# A nanobody against a HicB-like antitoxin

A glutamate on a β-strand marks this site, which also takes in tyrosine-bearing helices and acidic loops. The target is a HicB-like antitoxin domain-containing protein, and the binder is a nanobody. All structures and binding outcomes here are computed predictions, not measured results.

Target: MLIYPAIFHRTIEGGYIVVFPDFDDGATEGQTLEQAMEMAEDYIGTYLYDDFIKGKDLPKASDINKISIEIPEDEKEFYIEGESFKTLVSLDMMKYVNECKSATVRKNVTIPSWLNEMGKNHNLNFSNLLQEAIKKELDIE

Starting nanobody: QVQLQESGGGLVQAGGSLRLSCAASGSISSLDSMTWYRQAPGKQREWVATMRARDRKSYASSVEGRFTLSRDNAKNTVYLQMNSLKPEDTAVYYCNLLRGLSHYWGQGTQVTVSS

Here is the predicted structure of the unmutated complex.
Amino acid sequence: MLIYPAIFHRTIEGGYIVVFPDFDDGATEGQTLEQAMEMAEDYIGTYLYDDFIKGKDLPKASDINKISIEIPEDEKEFYIEGESFKTLVSLDMMKYVNECKSATVRKNVTIPSWLNEMGKNHNLNFSNLLQEAIKKELDIE
Amino acid sequence: QVQLQESGGGLVQAGGSLRLSCAASGSISSLDSMTWYRQAPGKQREWVATMRARDRKSYASSVEGRFTLSRDNAKNTVYLQMNSLKPEDTAVYYCNLLRGLSHYWGQGTQVTVSS
């Protein structure tokens, strides 16, 4: 579970722009609050996808109690003063990665014949088992 | 800095099609949001469609099913394919790129749909 603070800014067009203090120029938007939250969750996943897959360190989440709501002076005309708020946005990164259906790759593997027969006799899904074993070995949850 | 240039507007009869382009003069990140707005004379600017990260797309109800967004990252360009055009689609179309809280605007391209 990844959790990052975000700031939701109400726009004069009637939607929201969502910014993430912990991401470089990180922002997304939605035309309703529900869409903005959905897109904010997707943005965390998209921003962090490559680093997560490669096992790199992810940005440290800021303390939401220490984040200031600020709009650059030259952008204030696009937002509604007093209608900004802070919140936490969470994402199950493993679920996100699984749902991001990357192209499947065919792999040829060799296993002992007795394991193959036992697996077949129990209707095991070898592809799913291989995927789960790789995730476990790499500590991907 | 990002500079945006719209193109592809023009005069078309109702039921016709146009494809608008918004080209950026800098790098567009796949993380940036790119929005089309339109403004008819004497009316407020209205949201039309947004392309987001991972090609997440949203459309105003008035254009859904008729307008389609696409992107060519190699050319730093977002396209708006406008089909089944109606006279009420007549407006200046603007592209906007969102980076953080900053908005970058193009100069606009005129679309005129005659009945």
């Amino acid at each position: 579970m990844l959790i990052y603070p975000a700031i939701f800014h109400r726009t004069i067009e009637g939607g929201y722009i969502v910014v993430f203090p912990d991401f470089d120029d990180g922002a997304t938007e939605g035309q309703t609050l529900e869409q903005a939250m959905e897109m904010a969750e997707d943005y965390i996943g998209t921003y962090l996808y490559d680093d997560f897959i490669k096992g790199k360190d992810l940005p440290k989440a800021s303390d939401i109690n220490k984040i200031s709501i600020e709009i650059p002076e030259d952008e204030k005309e696009f937002y509604i003063e007093g209608e900004s708020f802070k919140t936490l946005v969470s994402l199950d990164m493993m679920k996100y990665v699984n749902e991001c259906k990357s192209a499947t790759v065919r792999k040829n593997v060799t296993i002992p014949s007795w394991l193959n027969e036992m697996g077949k006799n129990h209707n095991l899904n070898f592809s799913n088992l291989l995927q789960e074993a790789i995730k476990k070995e790499l500590d991907i949850e | 800095q990002v500079q945006l240039q719209e193109s592809g507007g023009g005069l078309v009869q109702a039921g016709g099609s146009l494809r608008l382009s918004c080209a950026a003069s800098g790098s567009i990140s796949s993380l940036d949001s790119m929005t089309w707005y339109r403004q008819a004379p004497g009316k407020q600017r209205e949201w039309v469609a947004t392309m987001r990260a991972r090609d997440r797309k949203s459309y105003a109800s008035s254009v859904e099913g008729r307008f389609t967004l696409s992107r060519d990252n190699a050319k730093n360009t977002v396209y708006l394919q406008m089909n089944s055009l109606k006279p009420e689609d007549t407006a200046v179309y603007y592209c906007n790129l969102l980076r953080g809280l900053s908005h970058y605007w193009g100069q606009g391209t005129q679309v005129t749909v005659s009945s």

Residues are numbered sequentially along each chain, without an antibody numbering scheme. Every swap is in the binder, and each variant is built on and compared with the current lead, initially the starting nanobody.

## The CDR loops across the site

Modeling suggests that, upon T50D+R56L, the binder loses much of its affinity, and no reliable pose emerges. In the lead, T50 rests against the target's strand glutamate, E29, while R56 lies on target M39 and forms a salt bridge with target D42. Setting one acid beside another may be costly, as may removing the bridge.

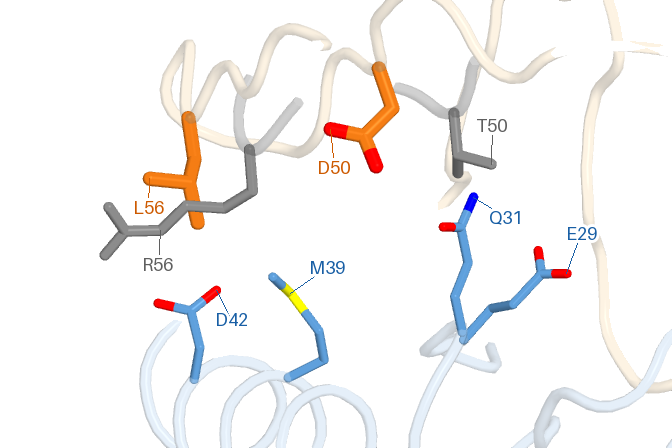
T50D+R56L near target E29, Q31, M39 and D42, with old side chains gray, new ones orange and target residues blue. Here and below, any dashes link polar atoms that lie close in one sampled model; a bond that most other predictions lack is treated as absent in the text.

For L31Y+H103W, predicted affinity is compromised. Binder Y31 covers the same target residues as leucine: Y43, T46 and Y47. Binder W103 keeps a hydrogen bond to target Y79 and reaches I17, but gives up histidine's contacts with target E75 and F78. Binder R52 also trades its salt bridge from target E29 to D42, so the larger rings may disturb the fit.

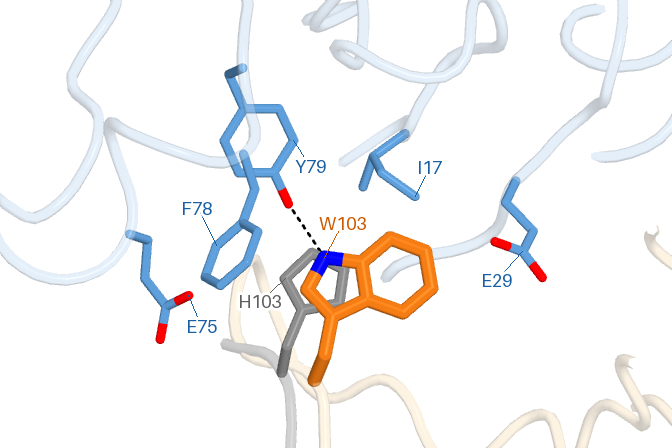
H103W with target I17, E29, E75, F78 and Y79.

In the presence of S33K+T50Y+R56L, modeled binding appears greatly diminished, with no dependable placement of the binder. Binder S33 and T50 are small residues near target E29, where longer side chains may not fit. The R56 bridge to target D42 is again removed, so the causes cannot be separated.

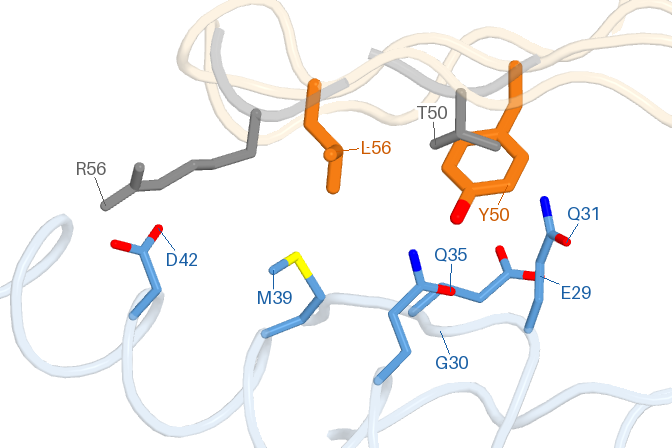
T50Y and R56L with target E29, Q31, M39 and D42.

Variant L98F+G100I+H103F is predicted to be a severely compromised binder, and its pose is uncertain. In the lead's CDR3, L98 sits on target I17, A27 and E29, and G100 makes a backbone-to-backbone hydrogen bond with target D25. Added bulk could obstruct this close approach, and phenylalanine cannot reproduce the hydrogen bond from binder H103 to target Y79.

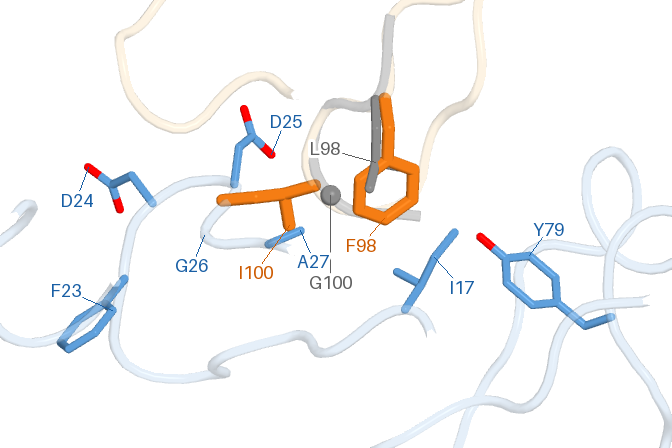
L98F and G100I, overlaid on the earlier pose, near target I17, D25, A27 and Y79.

When introduced into this binder, L31D+S58G+G100N is expected to impair binding badly, and no convincing complex forms in the model. Aspartate brings charge to the position facing target Y43, T46 and Y47. Glycine removes the hydroxyl of binder S58, which hydrogen-bonds to target Q35, and G100 again acquires a side chain. Any of these could contribute.

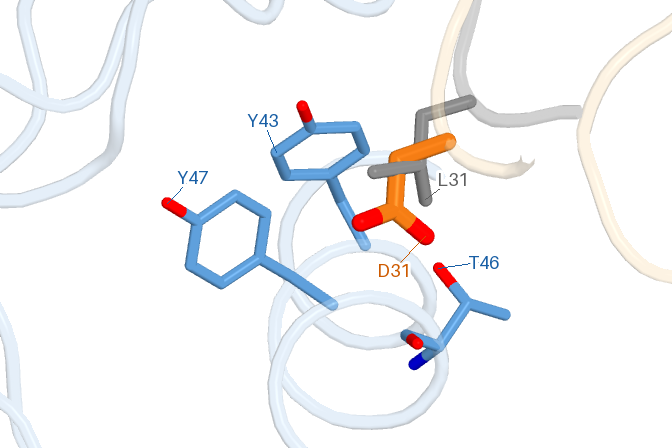
L31D with target Y43, T46 and Y47.

## The strand glutamate and the neighboring helix

With the current lead as the baseline, R52S+S102P raises predicted affinity, and both swaps are carried forward. Binder R52 had a salt bridge and a hydrogen bond with target E29 and leaned on M39, whereas serine only grazes them. Binder P102 settles against target E75, which S102 scarcely reached. Proline may stiffen CDR3, or serine may relieve crowding, but the pair does not reveal which matters.

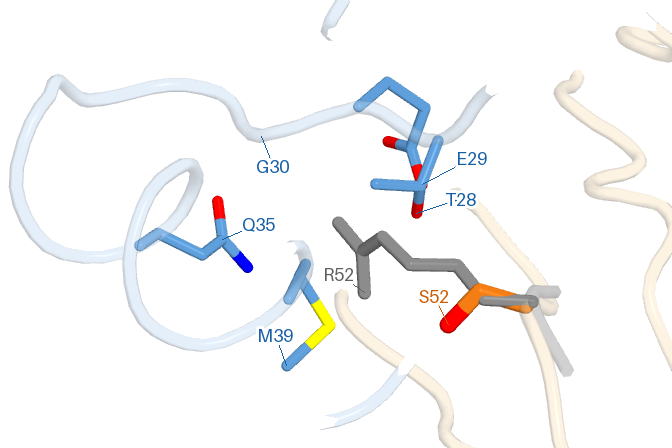
R52S with target T28, E29, Q35 and M39.

Modeling suggests that, upon A53I, the binder gains affinity, making this the current lead. The CDR2 alanine touched target T46, while isoleucine extends across M39, D42 and Y43 on the same helix. Since this swap stands alone, better coverage of the helix is a reasonable explanation.

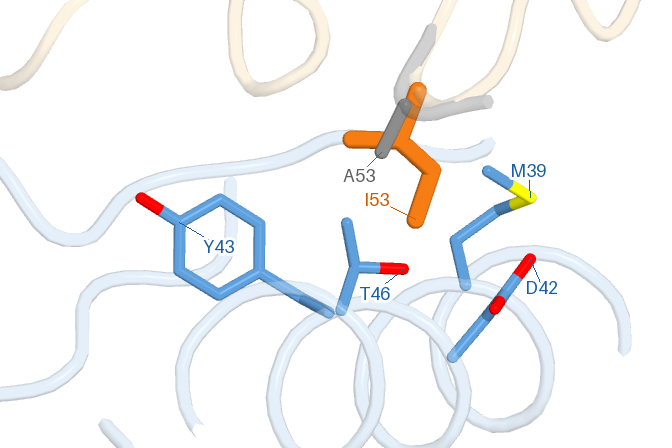
A53I with target M39, D42, Y43 and T46.

For L31M+P102W, computed affinity is heavily compromised. Binder M31 preserves leucine's contacts with target Y43, T46 and Y47, and W102 adds target D74 to proline's P72 and E75. However, binder L98 loses target A27 and T28, hinting that a bulky residue in place of proline unsettles CDR3.

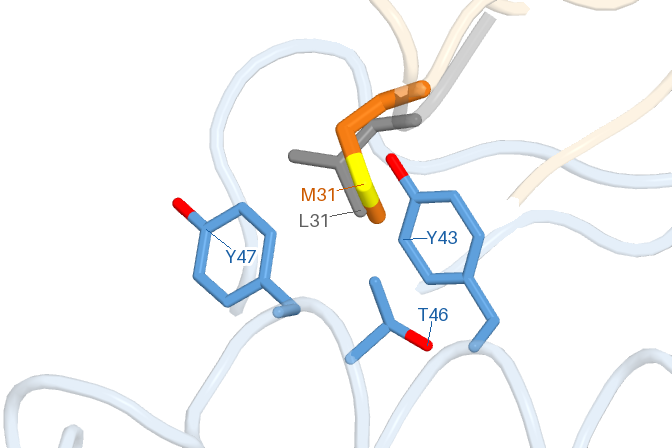
L31M with target Y43, T46 and Y47.

In the presence of R56K+P102R, predicted binding appears sharply diminished. Binder K56 keeps the bridge to target D42, and R102 forms a new one with target D74. Meanwhile, binder L98 slips off target T28 and E29, and framework R45 loses a bridge to target E13. The new charge pair apparently cannot offset these shifts.

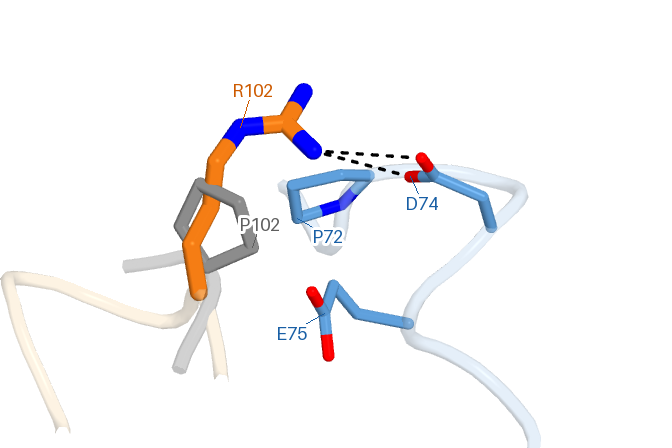
P102R with target P72, D74 and E75.

Variant L31M+I53H+L101N behaves in the model as an improved binder and becomes the current lead. Binder H53 covers isoleucine's patch, adds target T46, and hydrogen-bonds to target D42 and the backbone of Y43. A polar ring plausibly suits this partly greasy, partly charged surface. Binder M31 holds the same contacts as leucine. Binder N101 lets go of target V19 and P72, while neighboring P102 moves onto target F78 and Y79. No swap can claim the gain alone.

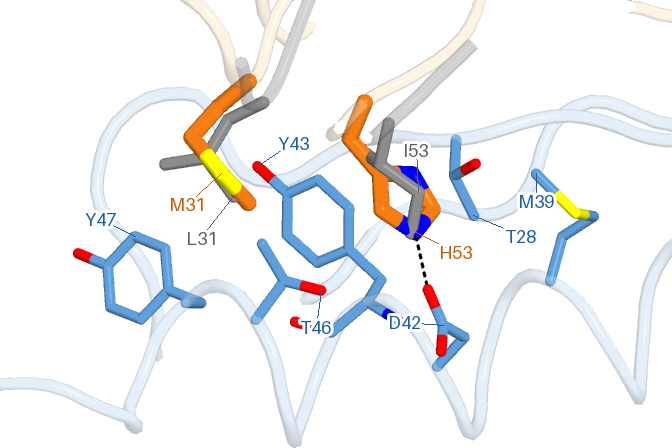
I53H and L31M with target M39, D42, Y43, T46 and Y47.

When introduced alone, R56K has essentially no effect on predicted binding, and the lead keeps arginine. Lysine likewise contacts target M39 and bridges to D42, so either positive side chain seems to serve. This points to P102R as the likelier cause of the loss with R56K+P102R, although the background differs.

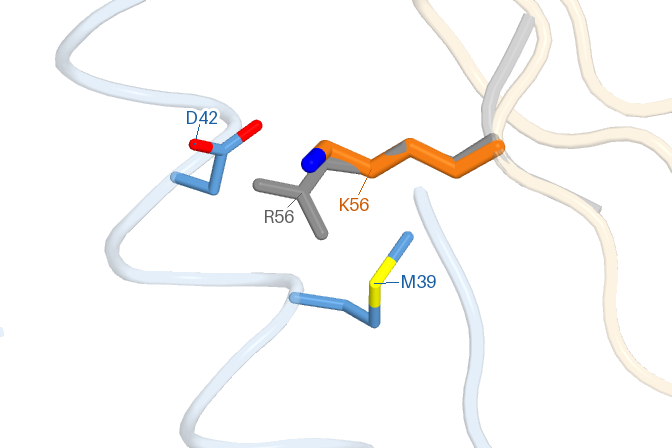
R56K with target M39 and D42.

## CDR3 and the target's acidic and aromatic residues

Against the current lead, R99Q+G100S greatly lowers expected affinity and leaves the pose unresolved. Binder R99 lies against target D25, beside the backbone hydrogen bond made by G100. Glutamine removes a positive charge near that acid, and serine may restrict a conformation open to glycine. Every variant replacing G100 has fared badly, though always with other swaps present.

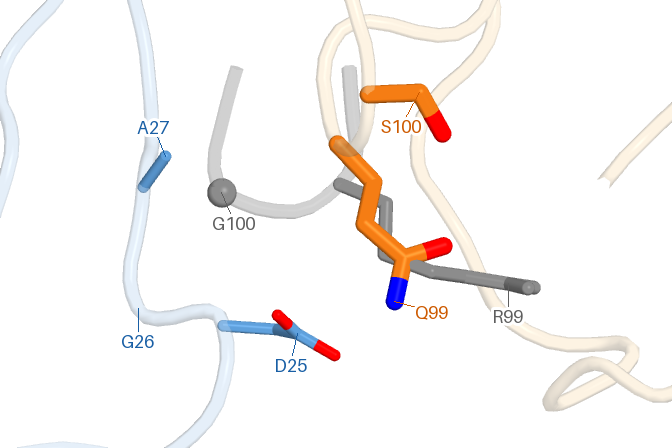
R99Q and G100S, overlaid on the earlier pose, near target D25, G26 and A27.

Modeling suggests that, upon T50P+H103I, the binder suffers a large loss of affinity. Binder P50 contacts target Q31 instead of E29. Binder I103 exchanges histidine's contacts with target D74 and F78 for I17 and Y79, and binder P102 loses F78 and Y79. Isoleucine may displace its neighbor, while proline could distort the strand at the base of CDR2.

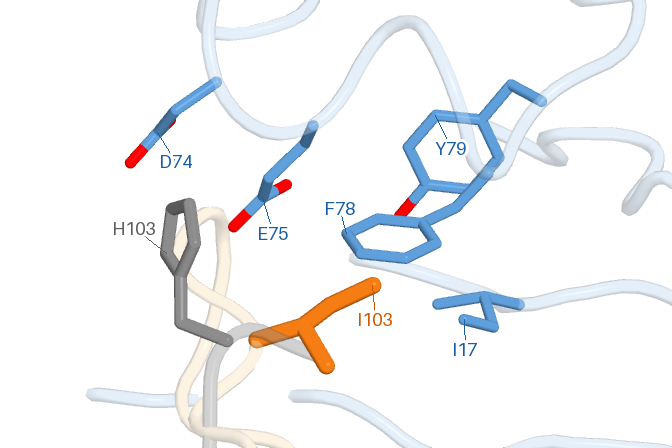
H103I with target I17, D74, E75, F78 and Y79.

For H53A+P102S, predicted affinity is strongly compromised. Binder A53 only brushes target T46, abandoning histidine's hydrogen bonds and broad cover of the helix. Binder S102 leaves the hydrophobic group of target I17, F78 and Y79 and makes just a glancing contact with E75. Two separate parts of the interface are thinned at once.

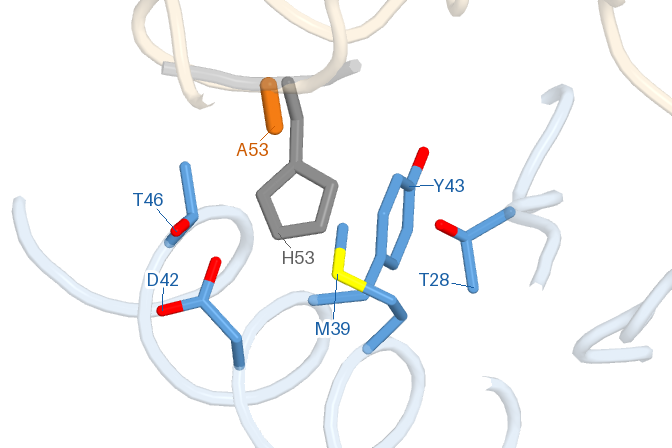
H53A with target M39, D42, Y43 and T46.

In the presence of P102S alone, modeled binding appears diminished. Serine again fails to cover target I17, F78 and Y79, and binder L98 loses target E29. This isolates a contribution from proline, probably through both packing and loop shape. The loss is smaller than with H53A+P102S, implying that binder H53 contributes too.

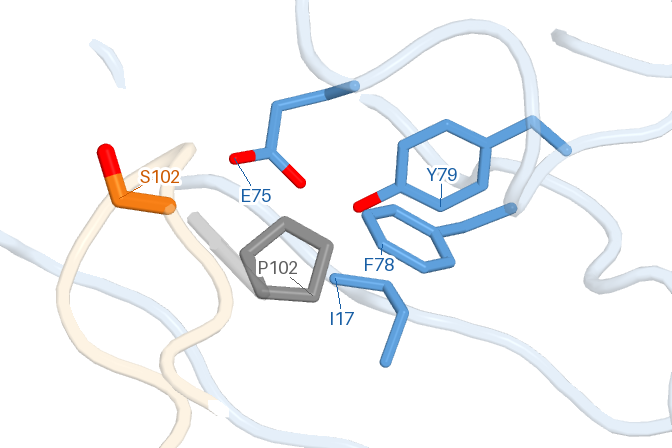
P102S with target I17, E75, F78 and Y79.

## CDR1 between strand and helix

Variant S33L+H53A+P102S is computed to be a much weaker binder, and it adopts a different pose. Binder S33 lay at the fringe of target T28 and E29, whereas leucine sits on target Y43 and T46. Binder A53 only skims target T46, Y96 and C100, and S102 has no stable partner. Leucine's new packing does not appear to replace what histidine and proline supplied.

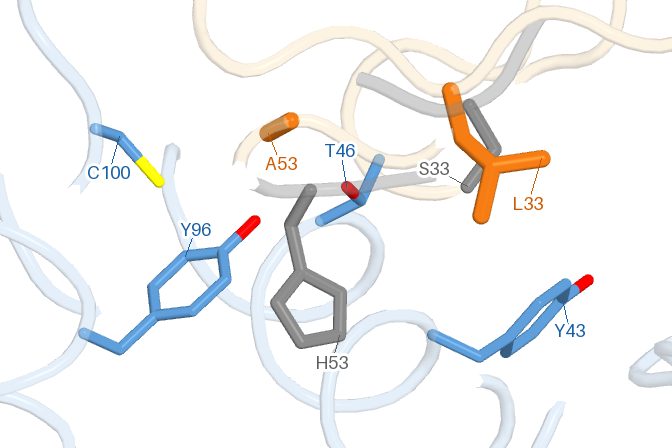
S33L and H53A near target Y43, T46, Y96 and C100, with the old binder overlaid on the new pose.

When introduced into this binder, S33Y is predicted to impair binding severely, leaving no trustworthy pose. Serine's faint contact with target T28 and E29 could be mistaken for room to grow. This single swap suggests instead that space is tight, consistent with the poor showing of the variants carrying lysine or leucine here.

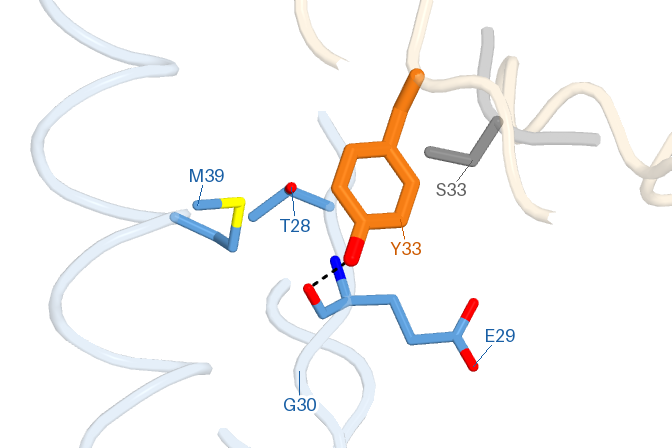
S33Y with target T28, E29, G30 and M39.

## What the target asks of a binder

The best design overall carries L31M+R52S+A53H+L101N+S102P relative to the start. It has a confidently modeled interface and is predicted to bind far better than the starting nanobody.

Final nanobody: QVQLQESGGGLVQAGGSLRLSCAASGSISSMDSMTWYRQAPGKQREWVATMSHRDRKSYASSVEGRFTLSRDNAKNTVYLQMNSLKPEDTAVYYCNLLRGNPHYWGQGTQVTVSS

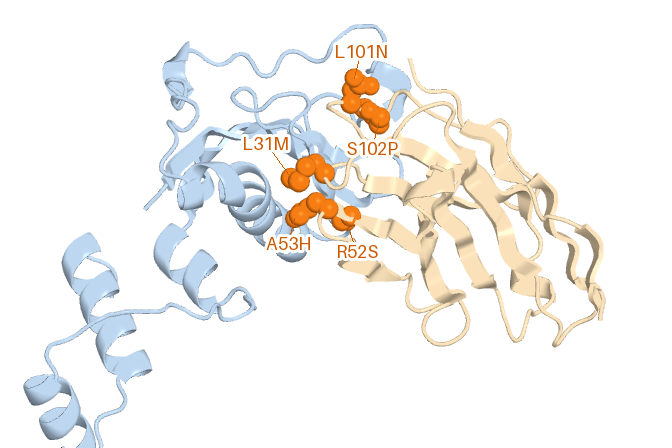
The final complex, with the target pale blue, the binder pale orange and side chains that differ from the start as orange spheres.

Along the target's helix, the predictions favor a side chain at binder position 53 that covers M39, D42 and Y43, with histidine also supplying hydrogen bonds. Binder position 56 accepts arginine or lysine opposite target D42. Leucine or methionine at binder position 31 covers target Y43, T46 and Y47.

Around target E29, they favor small polar residues: binder S33, T50 and S52, the last hydrogen-bonding to the glutamate in the final model. In CDR3, proline is preferred at position 102, against target I17, F78 and Y79. Binder L98 on the target's strands, R99 and G100 at target D25, and H103 by target F78 also seem worth keeping, though none was changed alone.

The predictions argue against bulk at binder position 33, shrinking position 53 to alanine, and replacing P102. More tentatively, they disfavor an acid facing target E29, loss of the positive charge at binder position 56, and any side chain at binder position 100. On this target, a new salt bridge or a larger ring is a poor bargain if neighboring residues lose their places.